User: What surface of the bacterial cell division protein ZapA does this antibody Fv cover?
Target: MEKKSIKVQIFGNEYSLKSDASEDHVYRVAQYVDDKFRRLSEKTHVNSEIKIAVLAALNIADELFRLKAKYDELKQQIEEESRQLNAKIDALTGQALN
Starting Fv: VH: QVQLQQSDAELVKPGASVKISCKASGYTFTDYSIHWVKQKPEQGLEWIGYIHPDDGETKYNEKFKGKATLTADKSSSTAYMQLNSLTSEDSAVYFCKMFKFAYWGQGTTLTVSS VL: DIVMTQSQKFMSTSLGNRVSVTCKASQNIKKNLAWFQQKPGQSPKTLIYSASTRYSGVPDRFTGSGSGTDFTLTINNVQSEDLAEYFCQQLLSYPFTFGGGTKLEIK

Folding the sequences together gives this model.
């Protein structure tokens, strides 16, 4: 699928993004970022767009790292539960062979 | 498929309060602000405010401070708008929306009868 | 508050014609403007965002133009289904104010 140019607005500025993702996806990502910029601007009273952008990037990066940690925890939980299930199956299979 | 399903039409007396619901589905409820808009018959649209469900942050149009109270319930993916001290001027159709200009609920008609 | 003015509240036209709906902002909003269409008894539907970008599924006979304070929604080859009210909204700063609307009638 060939990349398309999609226009979005983030914090009052227009950007043209080239993406092979759907327009709906690109729009959702842009609105997510826009919402973060506007809320950070309201909370911090910072007027510099560059400073707001850095704060938003840090916020998104923190969310990403927390999600990665939660994913690793979930993965470990699934692996442990799978081990416990296999042990129960092995016990039942060993009883049947006995 | 994003969907915002609002509560049914309300008929209330002056002085009462009403709570309009907006149930979201098809996306992660805590990722985006829910905005509220008022539309009176034969008149324009007015932006009321937003709530962000992840932390409960709100922003109100000054015109609606004291009139509207926005809340959200993460466990049911539902946003709420309470309107207090109702008068005939509050009779309108109220919309919730997920993005600042894209996904709209079907609207909730409020009639305040004298 | 940024005041959005749609000077024509009512417009009448014939099928196949071209109409232009105008919207003026009380201050520079760059391209932070959306146009939407509302048919009787329905929720508003987004036509244009960023002043000139058509929303997904919107026919190309709808075009938006303008920047700064003066904006135009142009409907080419007007169809019967274009009978609706058209609103502009500024999206630069809170509160996100709307224009008063323009009702389009098809003769």
């Amino acid at each position: 699928m060939e990349k398309k140019s999609i226009k979005v607005q983030i914090f009052g500025n227009e950007y043209s993004l080239k993406s092979d993702a759907s327009e709906d996806h690109v729009y959702r990502v842009a609105q997510y970022v826009d919402d973060k910029f506007r809320r950070l601007s309201e909370k911090t009273h910072v007027n510099s767009e560059i400073k707001i952008a850095v704060l938003a990037a840090l916020n998104i990066a923190d969310e990403l790292f927390r999600l990665k940690a939660k994913y690793d925890e979930l993965k470990q939980q699934i692996e442990e539960e799978s081990r416990q299930l296999n042990a129960k199956i092995d016990a039942l299979t060993g009883q049947a062979l006995n | 498929q994003v969907q915002l399903q609002q509560s049914d039409a309300e008929l209330v007396k002056p002085g009462a309060s009403v709570k309009i619901s907006c149930k979201a589905s098809g996306y992660t409820f805590t990722d985006y602000s829910i905005h509220w808009v008022k539309q009176k018959p034969e008149q324009g649209l007015e932006w009321i405010g937003y709530i962000h469900p992840d932390d409960g942050e709100t922003k109100y149009n000054e015109k609606f401070k004291g009139k509207a109270t926005l809340t959200a319930d993460k466990s049911s993916s539902t946003a709420y708008m309470q309107l207090n001290s109702l008068t005939s001027e509050d009779s309108a159709v109220y919309f919730c929306k997920m993005f600042k200009f894209a996904y709209w609920g079907q609207g909730t008609t409020l009639t305040v009868s004298s | 508050d940024i005041v959005m003015t749609q000077s024509q509240k009512f417009m009448s036209t014939s099928l196949g014609n071209r109409v232009s709906v105008t919207c003026k902002a009380s201050q520079n909003i760059k391209k932070n403007l959306a146009w939407f269409q509302q048919k009787p008894g329905q929720s508003p539907k987004t036509l244009i965002y960023s002043a000139s970008t058509r929303y997904s599924g919107v026919p190309d006979r709808f075009t938006g133009s303008g920047s700064g304070t003066d904006f135009t929604l142009t409907i080419n080859n007007v169809q019967s289904e274009d009978l609706a009210e058209y609103f502009c909204q500024q999206l630069l700063s809170y509160p996100f104010t709307f224009g008063g609307g323009t009702k389009l009638e098809i003769k």

Reply: It covers a helix face from D24 to K43, plus the neighboring strands and loop from K7 to E14. Numbering is sequential along each chain; binder residues carry VH or VL, and unlabelled ones are ZapA's. All structures and binding effects here are computed, not measured. Each round edits the template, the best design so far.

User: What does VH Y32F + VL N32V + VL Y55W do?

Reply: VH Y32 lies against R28, Q31 and Y32, hydrogen-bonding to R28's backbone. VL N32 bonds to G12's backbone, and VL Y55 has no steady partner. The trio is predicted to stabilize the complex and becomes the template. Both hydrogen bonds go, but the phenylalanine keeps its packing, the valine meets Q9 and the tryptophan reaches Y27. Added aromatic contact may help, though no swap is isolated.

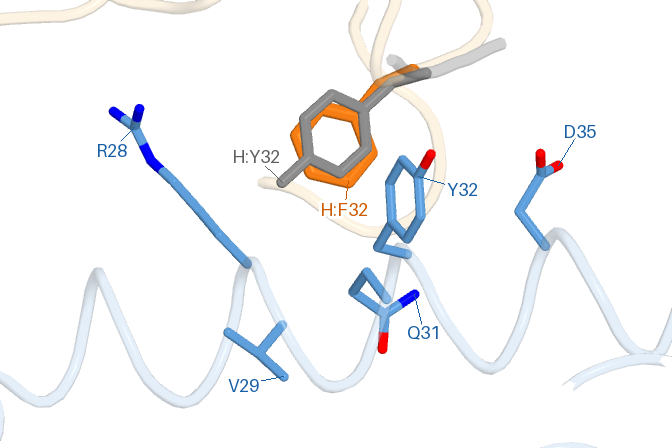
VH Y32F is shown near R28, Q31 and Y32, with the old side chain gray, the new one orange and target residues blue. Here and below, any dashes link polar atoms that lie close in one sampled model; the text follows the consensus of the predictions, so the two can differ.

User: And VH G26P + VH D31S + VH Y50F?

Reply: VH G26 grazes R28, VH D31 rests on Y32, and VH Y50 bonds to R38. Computed binding goes down sharply. The serine still meets Y32, while the other two lose contact. The cost could lie in the missing charge, the missing hydroxyl or a stiffened loop.

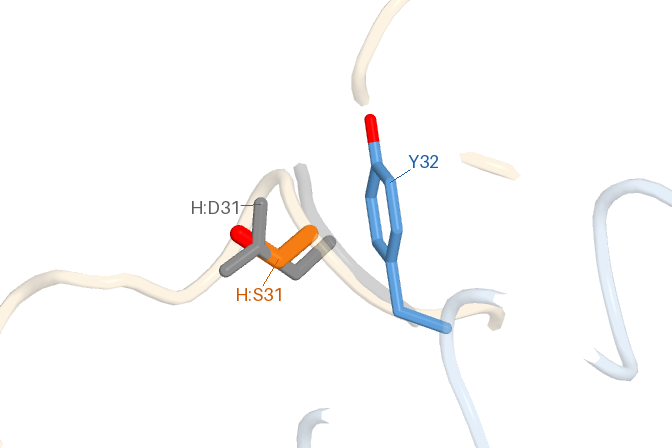
VH D31S is shown beside Y32.

User: What about VH K100H + VL S52T?

Reply: VH K100 forms a salt bridge with D34 and touches Y27 and Q31; VL S52 has no steady contact. Computed binding holds level, so the template stays. Histidine hydrogen-bonds to D34, perhaps replacing the bridge, and threonine only brushes K7 and E14.

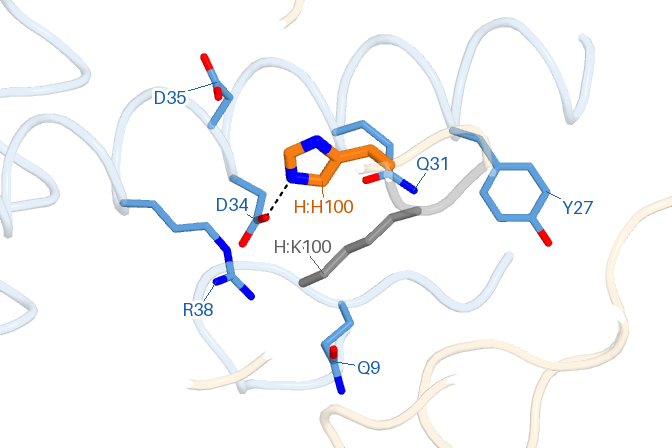
VH K100H is shown near Q31, D34 and R38.

User: How does VH D31L + VH F32Y + VL W55L fare?

Reply: The outgoing residues sit against Y32, the R28/Q31/Y32 patch and Y27, respectively. The set is predicted to destabilize the complex. The leucines keep those partners, and tyrosine regains the R28 backbone bond but leaves Q31. A smaller cover for Y27 or the lost acid may be responsible.

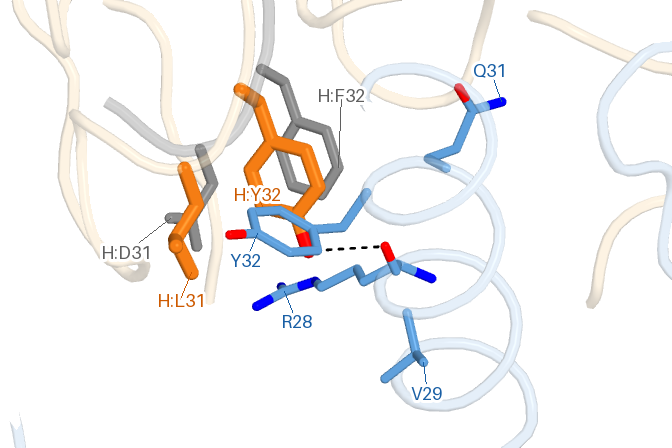
VH F32Y + VH D31L are shown near R28, Q31 and Y32.

User: What happens with VH D31I + VL Y94F?

Reply: VH D31 contacts Y32, and VL Y94 hydrogen-bonds to R38 and E42. Computed binding goes far down. No reliable bound structure emerges, so new contacts are unknown. Either lost polar group could matter.

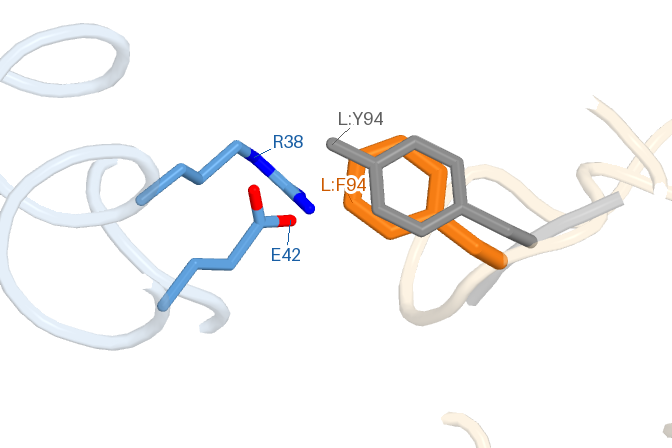
VL Y94F is shown beside R38 and E42.

User: And VH D31R alone?

Reply: Again the aspartate starts against Y32. This swap is predicted to destabilize the complex greatly, and the model cannot place the Fv with confidence. Aspartate plausibly suits a helix bearing R28 and R39, which could repel arginine.

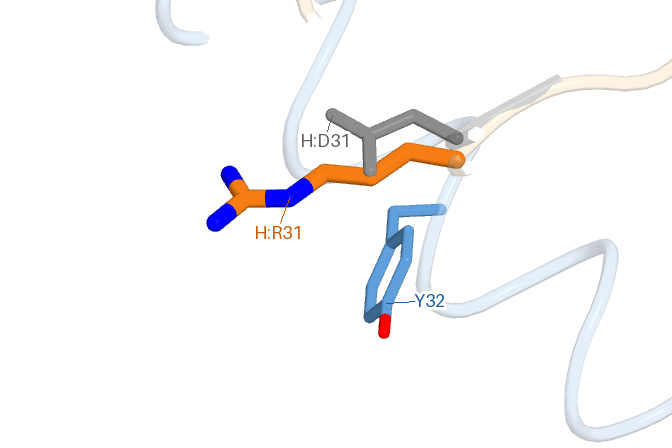
VH D31R is shown next to Y32.

User: What of VH D31G + VL W55Y?

Reply: These residues lean on Y32 and Y27, respectively. Computed binding goes down steeply. Glycine hardly reaches Y32, while tyrosine still meets Y27. Every set replacing VH D31 has lost ground, suggesting that the short acid matters.

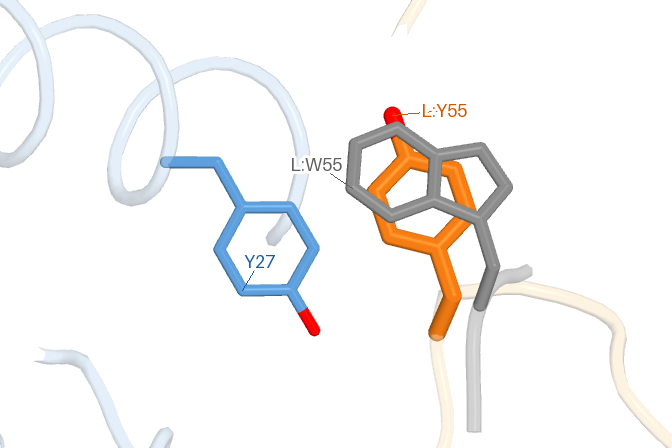
VL W55Y is shown against Y27.

User: What does VH F101P do?

Reply: The ring of VH F101 spans Y27, R28 and Q31. Proline is predicted to destabilize the complex. It only skims Q31, and neighboring VH K100 loses its links to Y27 and D34. Lost packing and a distorted loop probably both contribute.

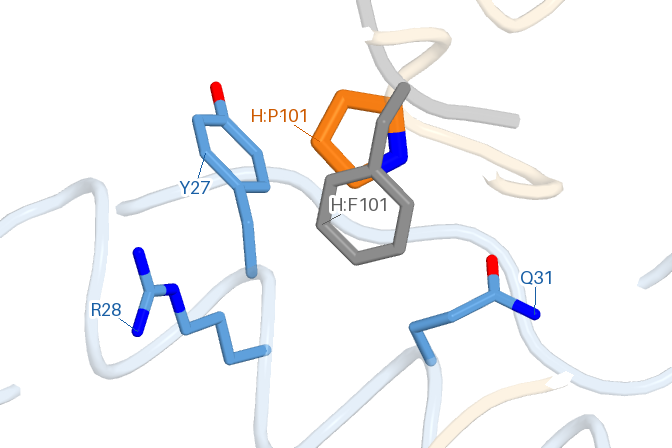
VH F101P is shown near Y27, R28 and Q31.

User: How about VH Y50K?

Reply: The tyrosine lies against R38 and hydrogen-bonds to it. Computed binding goes up, and this becomes the template. Lysine gives up R38 and only just reaches E42, while VH K100 gains a bond to Q31. Attraction to acidic E42, which the earlier phenylalanine could not offer, may explain the gain.

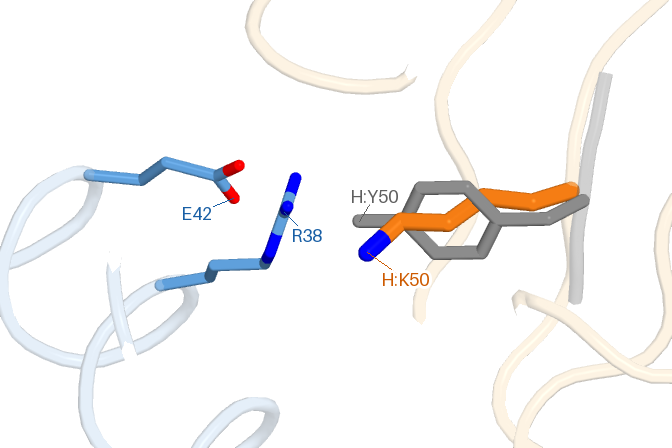
VH Y50K is shown near R38 and E42.

User: And VH D54S + VH F101Y?

Reply: VH D54 pairs with R39, and VH F101 covers Y27, R28 and Q31. Together the swaps are predicted to destabilize the complex. Serine loses the salt bridge. Tyrosine keeps the packing and bonds to the backbone of D24, Y27 and R28, but VH K100 loses its bonds to Y27 and Q31. The hydroxyl may shift the loop, though blame cannot be assigned.

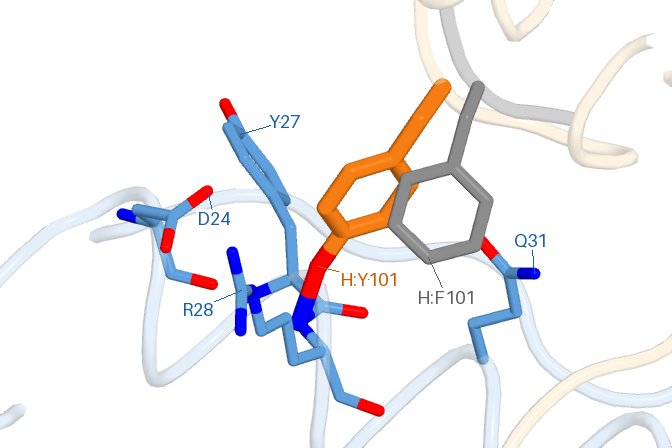
VH F101Y is shown among D24, Y27, R28 and Q31.

User: What comes of VH F32L + VL K30G + VL Y49G?

Reply: VH F32 sits on R28, Q31 and Y32, VL K30 on G12, and framework residue VL Y49 on Y27. A large drop in computed binding follows. Leucine keeps all its partners, but neither glycine holds any contact, so stripping away side chains is a likely cause.

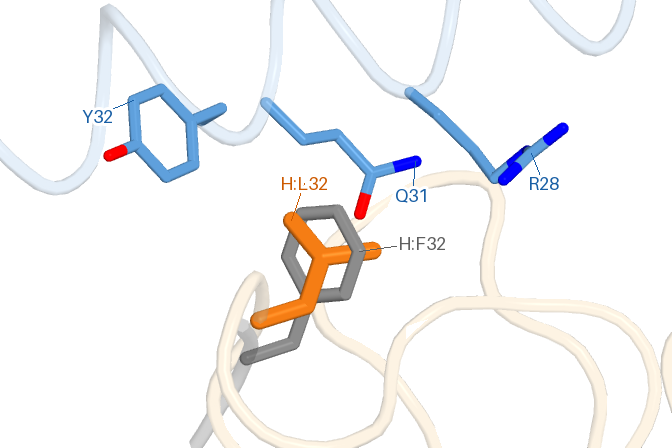
VH F32L is shown near R28, Q31 and Y32.

User: What about VL V32N + VL L91N?

Reply: VL V32 touches Q9, and the backbone of VL L91 bonds to R38. The pair is predicted to stabilize the complex and is carried forward. VL N32 recovers its G12 backbone bond, and VL N91 keeps the R38 bond. VH K50 now forms a salt bridge with E42, and VH S33 bonds to D35. Asparagine likely suits the exposed loop backbone, though the swaps share the credit.

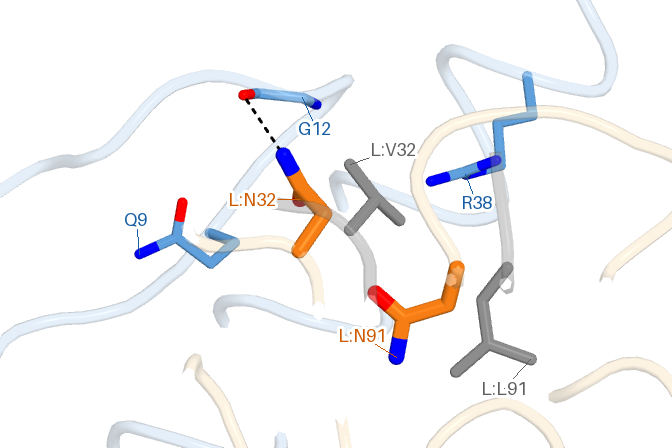
VL V32N + VL L91N are shown near Q9, G12 and R38.

User: And VH D54Y + VH E57G?

Reply: VH D54 bridges to R39, and VH E57 rests against K43. Computed binding is essentially unchanged, and the template stands. Glycine loses contact, while tyrosine lies along R39, where packing may substitute for charge pairing.

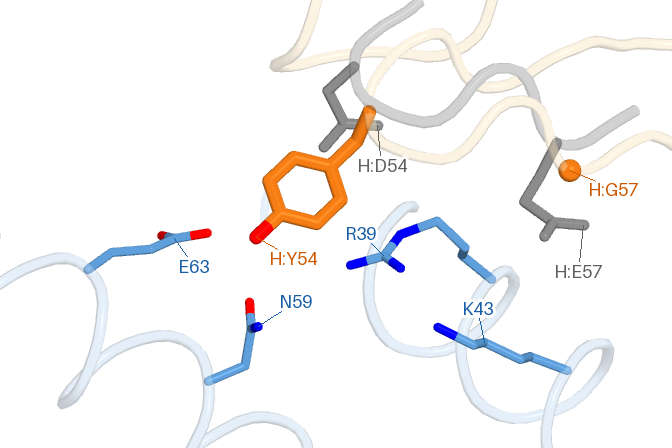
VH D54Y + VH E57G are shown near R39 and K43.

User: What does VL L92M do?

Reply: The leucine fits against G12, and its backbone bonds to R38. Methionine is predicted to destabilize the complex severely. It scarcely contacts R38 and leaves G12, and the VH S33 side-chain bond to D35 disappears. Leucine's branched shape probably seats this loop better.

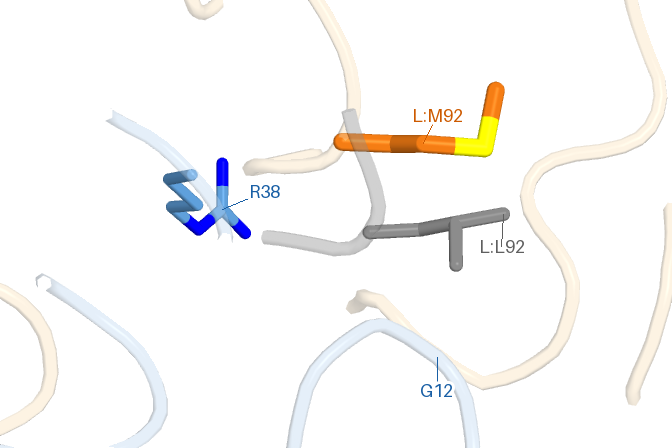
VL L92M is shown near G12 and R38.

User: How does VL K30R + VL F96Y fare?

Reply: VL K30 hydrogen-bonds to N13, and VL F96 presses on R38. Computed binding goes down, so neither swap is kept. Arginine bonds to G12's backbone instead, tyrosine largely loses R38, and VH D54 parts from R39. The bulkier side chains may nudge the Fv out of position.

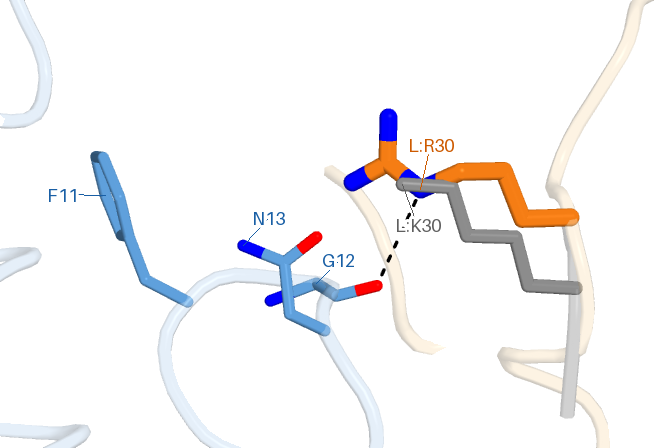
VL K30R is shown near F11, G12 and N13.

User: Which design is best overall, and what does ZapA want?

Reply: The best carries VH Y32F + VH Y50K + VL Y55W + VL L91N. Its computed binding is far above the start's, with a confidently modelled interface.
Final Fv: VH: QVQLQQSDAELVKPGASVKISCKASGYTFTDFSIHWVKQKPEQGLEWIGKIHPDDGETKYNEKFKGKATLTADKSSSTAYMQLNSLTSEDSAVYFCKMFKFAYWGQGTTLTVSS VL: DIVMTQSQKFMSTSLGNRVSVTCKASQNIKKNLAWFQQKPGQSPKTLIYSASTRWSGVPDRFTGSGSGTDFTLTINNVQSEDLAEYFCQQNLSYPFTFGGGTKLEIK

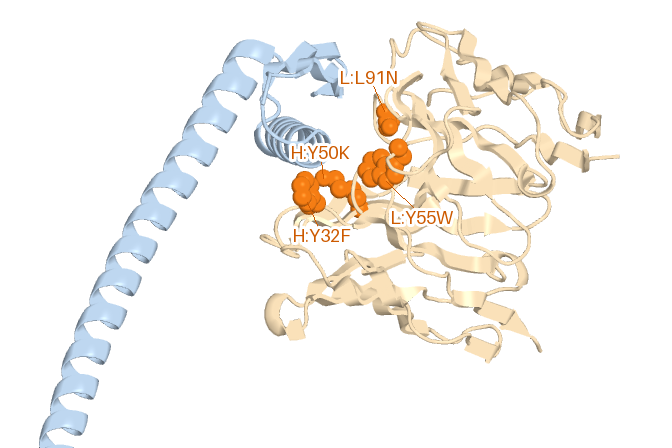
The whole complex is shown with ZapA pale blue, the Fv pale orange and side chains differing from the start as orange spheres.

The predictions favor aromatic cover from Y27 to Y32, supplied by VH F32, VH F101, VL Y49 and VL W55, with aspartate at VH 31. Along the charged stretch they favor lysine at VH 50 for E42, a hydrogen-bond donor at VH 100 for D34, and VL Y94 and VL F96 against R38. VH D54 and VH D55 pair with R39, although the former appears replaceable. Between G12 and R38, they favor asparagines at VL 32 and VL 91 and leucine at VL 92.

The clearest swaps to avoid are VH D31R, VH F101P and VL L92M, each predicted to weaken binding alone. Trimming side chains around Y27 also looks costly, though that evidence comes mostly from combined swaps.